# Side-chain changes in a minibinder against an ASH domain-containing protein

The target was abnormal spindle-like microcephaly-associated protein ASH domain-containing protein.

Target sequence: MSTTVTQNPVINQQGSAAIDSGQFATWNTANGSQSTLTITNSSRANTLSFTIAGVPGGVNCYDNGVAKPANGLFNVPPNSPSYSVVCNGDFLGAQVTISNITNVQNDATAEIQAQTTQG

Starting binder sequence: SAERRLRQKQMVDFVISYFGARKQGLDLSKDEFMKLYDKNFDDPEDRKLAEAGVDRFNAGESSDDIVADMRAELERMNQ

This is the structural model for those sequences.
Amino acid sequence: MSTTVTQNPVINQQGSAAIDSGQFATWNTANGSQSTLTITNSSRANTLSFTIAGVPGGVNCYDNGVAKPANGLFNVPPNSPSYSVVCNGDFLGAQVTISNITNVQNDATAEIQAQTTQG
Amino acid sequence: SAERRLRQKQMVDFVISYFGARKQGLDLSKDEFMKLYDKNFDDPEDRKLAEAGVDRFNAGESSDDIVADMRAELERMNQ
Repeated sequence: MSTTVTQNPVINQQGSAAIDSGQFATWNTANGSQSTLTITNSSRANTLSFTIAGVPGGVNCYDNGVAKPANGLFNVPPNSPSYSVVCNGDFLGAQVTISNITNVQNDATAEIQAQTTQG
Repeated sequence: SAERRLRQKQMVDFVISYFGARKQGLDLSKDEFMKLYDKNFDDPEDRKLAEAGVDRFNAGESSDDIVADMRAELERMNQ
């Protein structure tokens, strides 16, 4: 399955998108107890940097078990086929912005899959 | 319009993301950030606001204060 890079894609509840450096995806979240973002960085050399903004209070997102602060930075090493961010709590349908903030001179495409489980 | 308000929310979120990432050690200068910004946003008045916000952040001002001021100015622009 190929993912087409789209200028500012929208993810409705669950799904996938791809964004280059400087682009963002709008995630219209689902209700549920846990959401997972699975990020692929297929760049051979460049670290992918992304952020998640608009996460409601009561939802905590984790990088390998370590809680990230609001608007936290996630760094995904080169050649990462499956980097996971797990967010515990109910987004209550909040609209979240996932931003690829990687330096354009060292661009890396973020391939994003978003999934939510009810409980 | 709803589309314009969404674009402005997206712009503010993008700026907030930069401030948050910088606080956590992202090595991305103002000029590099504005190149990323320009890939997404093309309204010149919004750009002036975002760029001024970055200048205030680099001068050591509170990101919460900057964002509140940006939101207030966007509301005035939409009246």

All structures and binding effects described here came from computation, and none was measured.

## 1. A21E

Ala21, in the binder's first helix, rested against target Leu73. Replacing it with glutamate left predicted affinity about the same, and the starting design remained the parent. Glu21 reached target Ile101 instead, while binder Leu26 lost its contact there and binder Ser17 lost its hydrogen bond to target Thr51. Gains and losses may have cancelled.

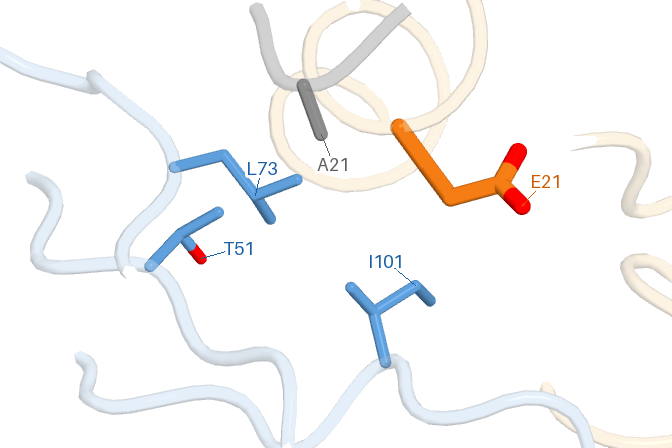
A21E, with the old side chain gray, the new one orange, and target Thr51, Leu73 and Ile101 blue. Only one of the repeated predictions is pictured each time, with dashes for its possible hydrogen bonds; the discussion ignores those that don't recur across predictions.

## 2. S17Q and Q24E

Both mutations lay in the first helix. Ser17 had hydrogen-bonded to target Thr51, while Gln24 lay against target Gly72 and Leu73 and bonded to the latter's backbone. The modelled interaction got much stronger, and this variant became the parent.

Gln17 kept the Thr51 bond and reached further, to target Ser99, Ala53 and the Thr97 backbone. Glu24 kept the Leu73 bond and formed a salt bridge with target Lys68. Either the longer reach or the complementary charge could have helped; this pair alone could not separate them.

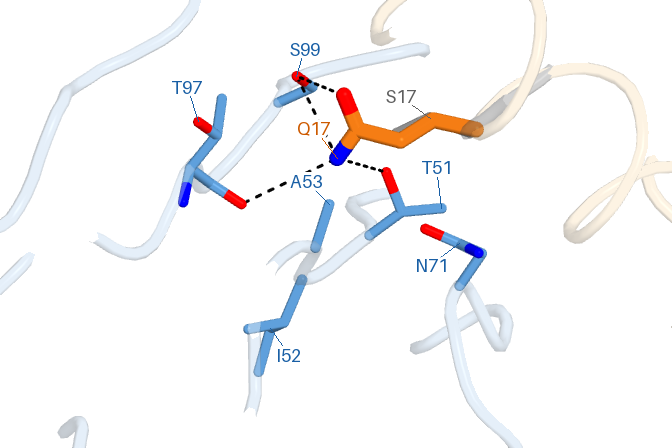
S17Q beside target Thr51, Ala53, Thr97 and Ser99.

## 3. A21M and E32L

Binder Ala21 touched target Leu73 and shared a backbone hydrogen bond with target Asn71. Glu32, in the binder's second helix, hydrogen-bonded to target Asn103. With methionine and leucine in their places, predicted affinity decreased sharply, and the parent was kept. The variant could not be placed reliably on the target. Leucine's side chain cannot hydrogen-bond, which offered one explanation, though methionine's bulk might also have mattered.

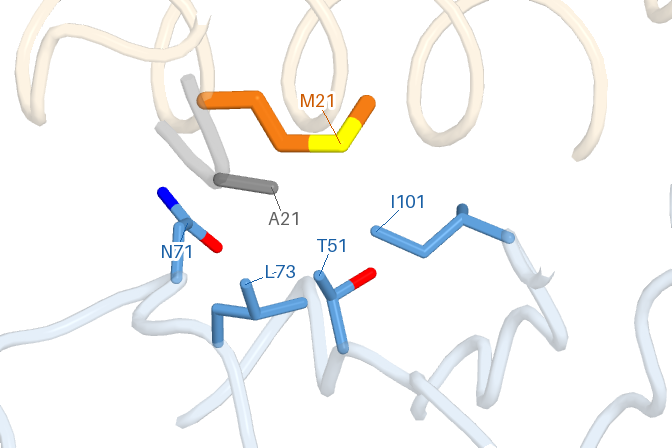
A21M near target Thr51, Asn71, Leu73 and Ile101.

## 4. F14Y and L26I

This variant added a hydroxyl to first-helix Phe14, which sat against target Gly22 and Ser99. It also reshaped Leu26, a binder loop residue touching target Leu73 and Ile101. A far weaker modelled interaction resulted, and neither mutation was retained. No dependable binding geometry emerged, so contacts could not explain the loss. Even conservative changes can be costly if they bury a polar group or move a branch point.

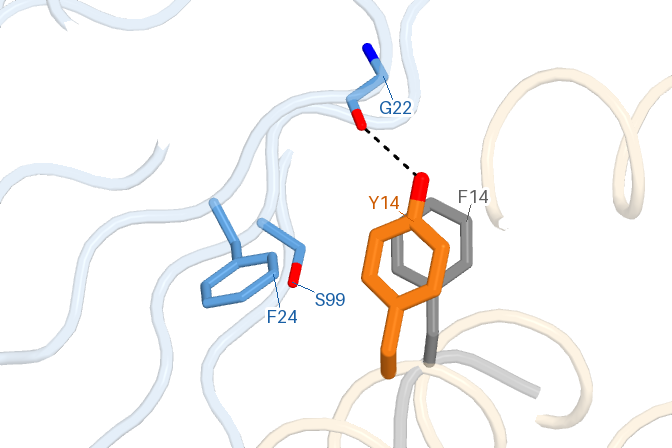
F14Y with target Gly22, Phe24 and Ser99.

## 5. L26Y

Binder Leu26, still lying on target Leu73 and Ile101, was next changed to tyrosine. Predicted affinity increased, making this the new parent. Tyr26 preserved both contacts, added target Ser49, and hydrogen-bonded to the backbone of target Ile101 and Asn103. Tyrosine probably suited this spot because its ring could cover the nonpolar side chains while its hydroxyl reached polar backbone groups beside them.

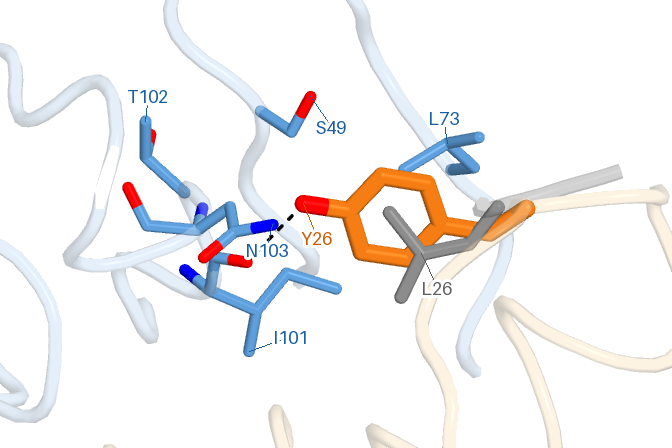
L26Y among target Ser49, Leu73, Ile101 and Asn103.

## 6. Q17S

Binder Gln17, with its hydrogen bonds to target Thr51, Thr97 and Ser99, was returned to serine. The strength of the modelled interaction hardly changed, and the parent kept glutamine.

Ser17 merely touched Thr51, but binder Lys9 and Gln10 gained bonds to target Gln95 and Thr26, respectively, perhaps compensating. Glutamine's network thus looked dispensable in this parent, hinting that Q24E had mattered more in variant 2.

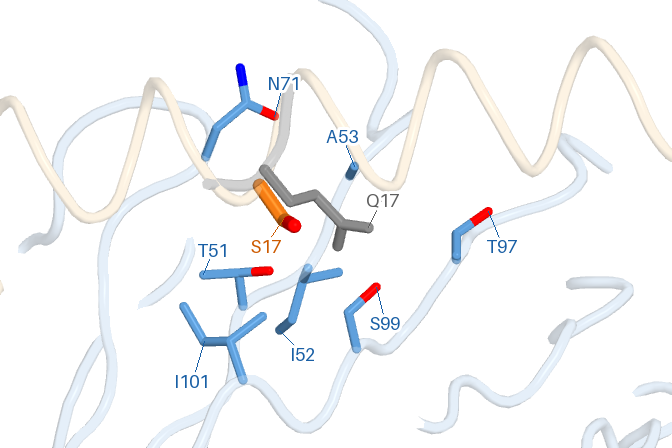
Q17S facing target Thr51, Ala53, Thr97 and Ser99.

## 7. L36Y and F41I

Leu36, in the binder's second helix, nestled among target Ser21, Gly22, Ile101, Thr102 and Val104. Phe41, in the following loop, touched target Phe24. Changing them to tyrosine and isoleucine made the modelled interaction much weaker, so the parent stood.

Ile41 still met Phe24, but Tyr36 lost Ile101 and Thr102. The rigid ring may have fitted poorly where leucine had sat, although a cost from F41I could not be excluded.

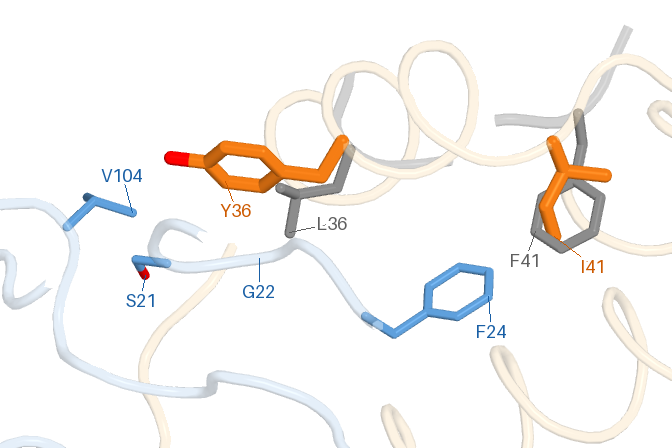
L36Y and F41I, with the old binder overlaid on the new pose, beside target Ser21, Gly22, Phe24 and Val104.

## 8. L36M

Here the only mutation put methionine in place of binder Leu36, which bridged the target segments around Gly22 and Ile101. Predicted affinity decreased, and leucine stayed. Met36 held those two contacts and gained target Asn103, but lost target Ser21, Thr102 and Val104. Since both side chains are hydrophobic and similar in size, leucine's branched shape was the likely advantage.

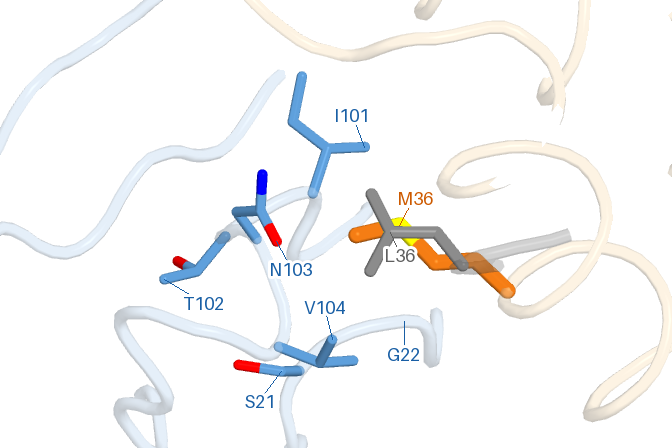
L36M amid target Ser21, Gly22, Ile101, Thr102, Asn103 and Val104.

## 9. E32Y and K39H

Two charged residues of the second helix were replaced with rings. Glu32 had bonded to target Asn103, and Lys39 to both the side chain and backbone of target Ser21. There was a large decrease in predicted affinity, and the variant was set aside.

Tyr32 bonded to the backbone of target Val104 instead, while His39 only grazed target Val5 and Gly22. Losing either original polar attachment could have been responsible.

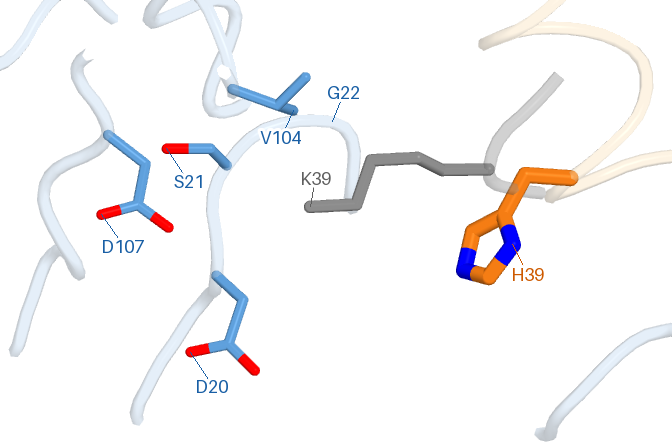
K39H near target Asp20, Ser21, Gly22 and Val104.

## 10. L28E

Leu28, in the binder loop after the first helix, leaned on target Asn103. With glutamate there, the modelled interaction became far weaker, and the parent was unchanged.

Glu28 kept the contact and even added a hydrogen bond to Asn103. Elsewhere, binder Phe14 lost target Gly22, and binder Gln17 lost target Ala53 and its bond to the Thr51 backbone. The new bond may not have repaid these losses and the cost of stripping water from a charged group.

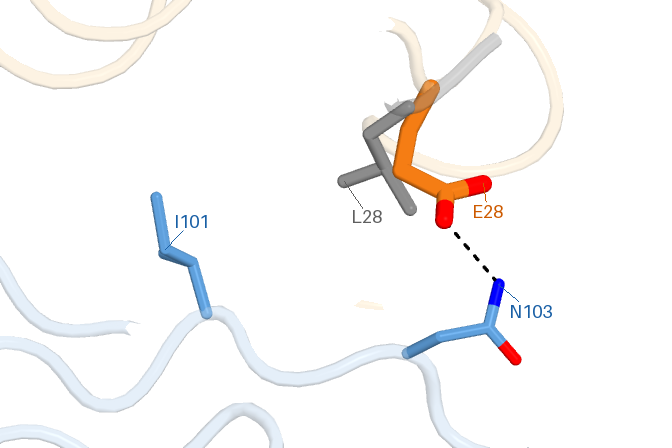
L28E next to target Ile101 and Asn103.

## 11. K39S

Binder Lys39, hydrogen-bonded to target Ser21, was shortened to serine. This decreased predicted affinity, so lysine was retained. Ser39 made a backbone hydrogen bond with target Thr6 but no longer held Ser21, and binder Lys35 lost touch with target Val104. Serine was probably too short to do lysine's job.

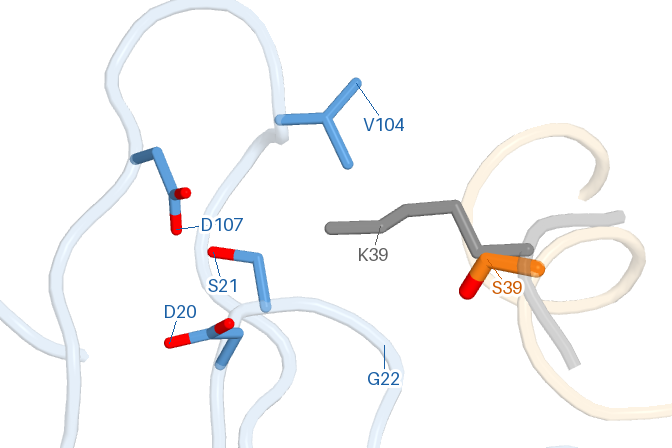
K39S with target Asp20, Ser21, Gly22 and Val104.

## 12. R7L and G20Q

In the binder's first helix, Arg7 had no consistent target contact and Gly20 only brushed target Asn71. When they became leucine and glutamine, the modelled interaction got stronger, and both mutations passed into the parent.

Leu7 likewise had no steady partner, and Gln20 scarcely reached target Gly72. Binder Phe14 gained packing against target Phe24, as did binder Glu24 against target Leu73, while binder Gln17 lost some contacts. These shifts did not clearly explain the gain. Replacing a flexible glycine may have steadied the helix, but neither mutation was tested alone.

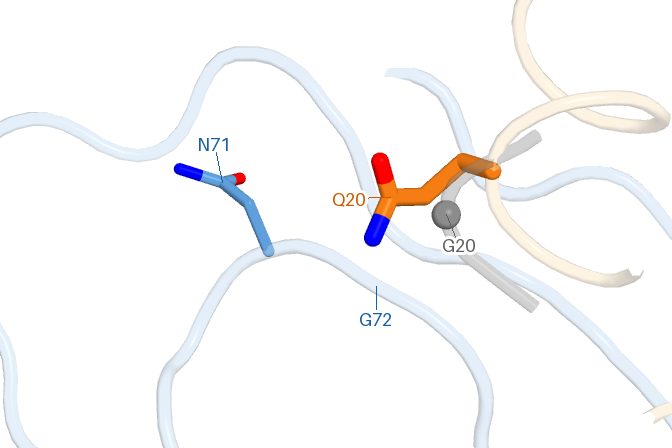
G20Q beside target Asn71 and Gly72.

## 13. K39R and N40E

Binder Lys39 held target Ser21. Its neighbour Asn40 hydrogen-bonded to target Asn8 and the Gly22 backbone, and lay against target Phe24. Predicted affinity decreased greatly with arginine and glutamate at these positions, and neither was carried forward.

Arg39 kept the Ser21 backbone bond and added a salt bridge to target Asp107, whereas Glu40 lost asparagine's hydrogen bonds. An amide can donate such bonds and a carboxylate cannot, making N40E the likelier cause, though it was not isolated.

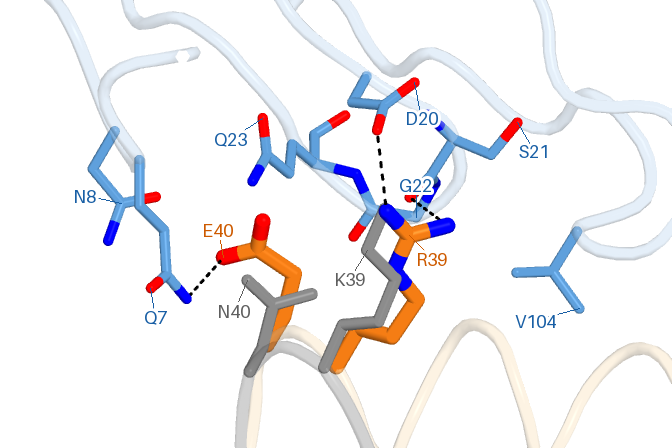
N40E and K39R among target Asn8, Ser21, Gly22, Gln23 and Val104.

## 14. F14H and Y26L

Histidine replaced binder Phe14, which touched target Gly22, Phe24 and Ser99. Leucine replaced binder Tyr26, which bonded to the target backbone at Ile101 and Asn103. Together they made the modelled interaction much weaker, leaving the parent in place.

His14 made only glancing contact with Gly22 and Phe24, and Leu26 lacked the backbone bonds. Both poorer nonpolar packing and lost hydrogen bonding could have contributed.

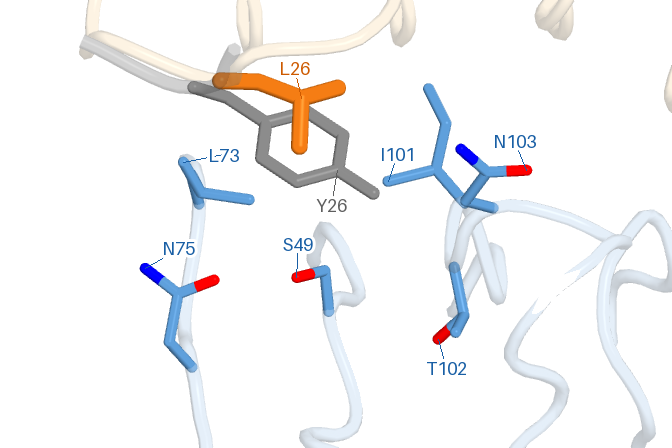
Y26L against target Ser49, Leu73, Ile101 and Asn103.

## 15. E32M and L36F

This pair altered binder Glu32, the partner of target Asn103, and binder Leu36, seated between the target segments around Gly22 and Ile101. The parent was kept after a steep decrease in predicted affinity.

Met32 only skimmed target Asn103 and Gln105. Phe36 preserved most of leucine's contacts but lost target Val104. A missing hydrogen bond and an oversized ring were both plausible causes, consistent with earlier variants at these positions.

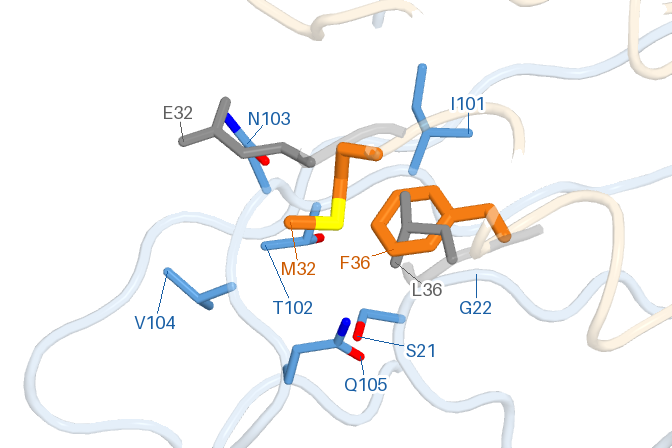
L36F and E32M near target Ser21, Gly22, Ile101, Asn103 and Val104.

## 16. Y26L

Binder Tyr26, which covered target Ser49, Leu73 and Ile101 and bonded to the nearby backbone, was returned to leucine on its own. The modelled interaction got far weaker, and tyrosine stayed. Leu26 still touched Leu73 and Ile101 but lost Ser49 and the hydrogen bonds, suggesting that these extra contacts gave tyrosine its value. Y26L could therefore have accounted for variant 14, leaving the effect of F14H unresolved.

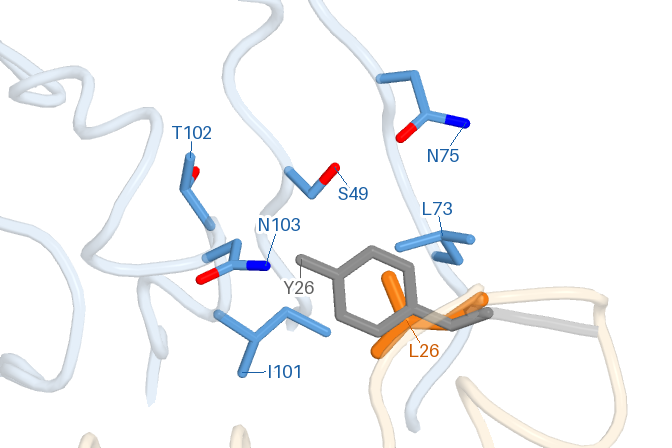
Y26L with target Ser49, Leu73, Ile101, Thr102 and Asn103.

## 17. E32L

Binder Glu32, which lay against target Asn103 and hydrogen-bonded to it, became leucine with no accompanying mutation. Predicted affinity decreased sharply, and the parent was retained. As in variant 3, no reliable bound arrangement was found, so A21M was not needed for such a loss. Every replacement of Glu32 had come with a large decrease, which pointed to a role for its polar contact with Asn103.

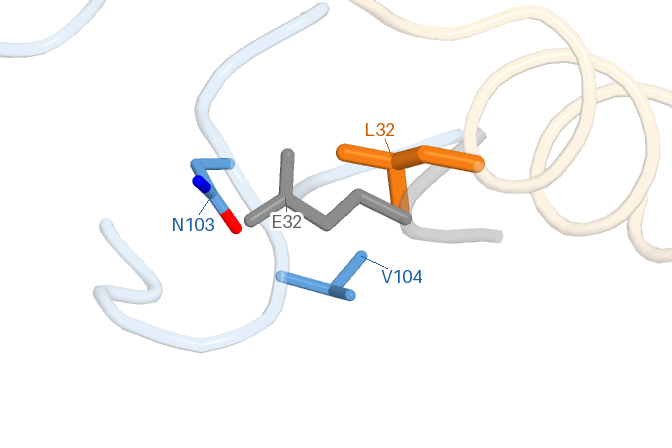
E32L beside target Asn103 and Val104.

## The best design and what the predictions favor

Variant 12 was the best overall, carrying R7L, S17Q, G20Q, Q24E and L26Y. Its predicted affinity was far higher than that of the starting design, and its interface was modelled with confidence.

Final binder sequence: SAERRLLQKQMVDFVIQYFQARKEGYDLSKDEFMKLYDKNFDDPEDRKLAEAGVDRFNAGESSDDIVADMRAELERMNQ

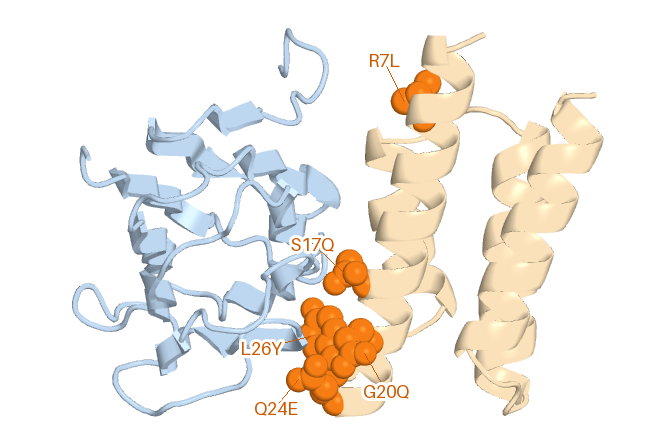
The whole final complex, with the target pale blue, the binder pale orange, and side chains that differ from the start as orange spheres.

The predictions favor a binder that grips the target's Ile101 to Val104 loop with both close packing and hydrogen bonds. Single mutations give the clearest support to tyrosine at binder position 26 for its ring and hydroxyl, leucine over glutamate at 28, glutamate at 32 to engage target Asn103, and branched leucine at 36. A long lysine at 39 extends that grip to target Ser21.

Paired mutations give less certain support to binder Phe14 for nonpolar packing, Asn40 for its amide, Leu7 together with Gln20, and Glu24, although its salt bridge was not among the final contacts. Binder positions 17 and 21 appear more tolerant, accepting serine and glutamate, respectively.

The predictions disfavor a hydrophobic residue at 32, a negative charge at 28, a short side chain at 39, and methionine or, less certainly, aromatic rings at 36. They also caution against judging a mutation by one new hydrogen bond or salt bridge, since several variants gained one while the modelled interaction got weaker.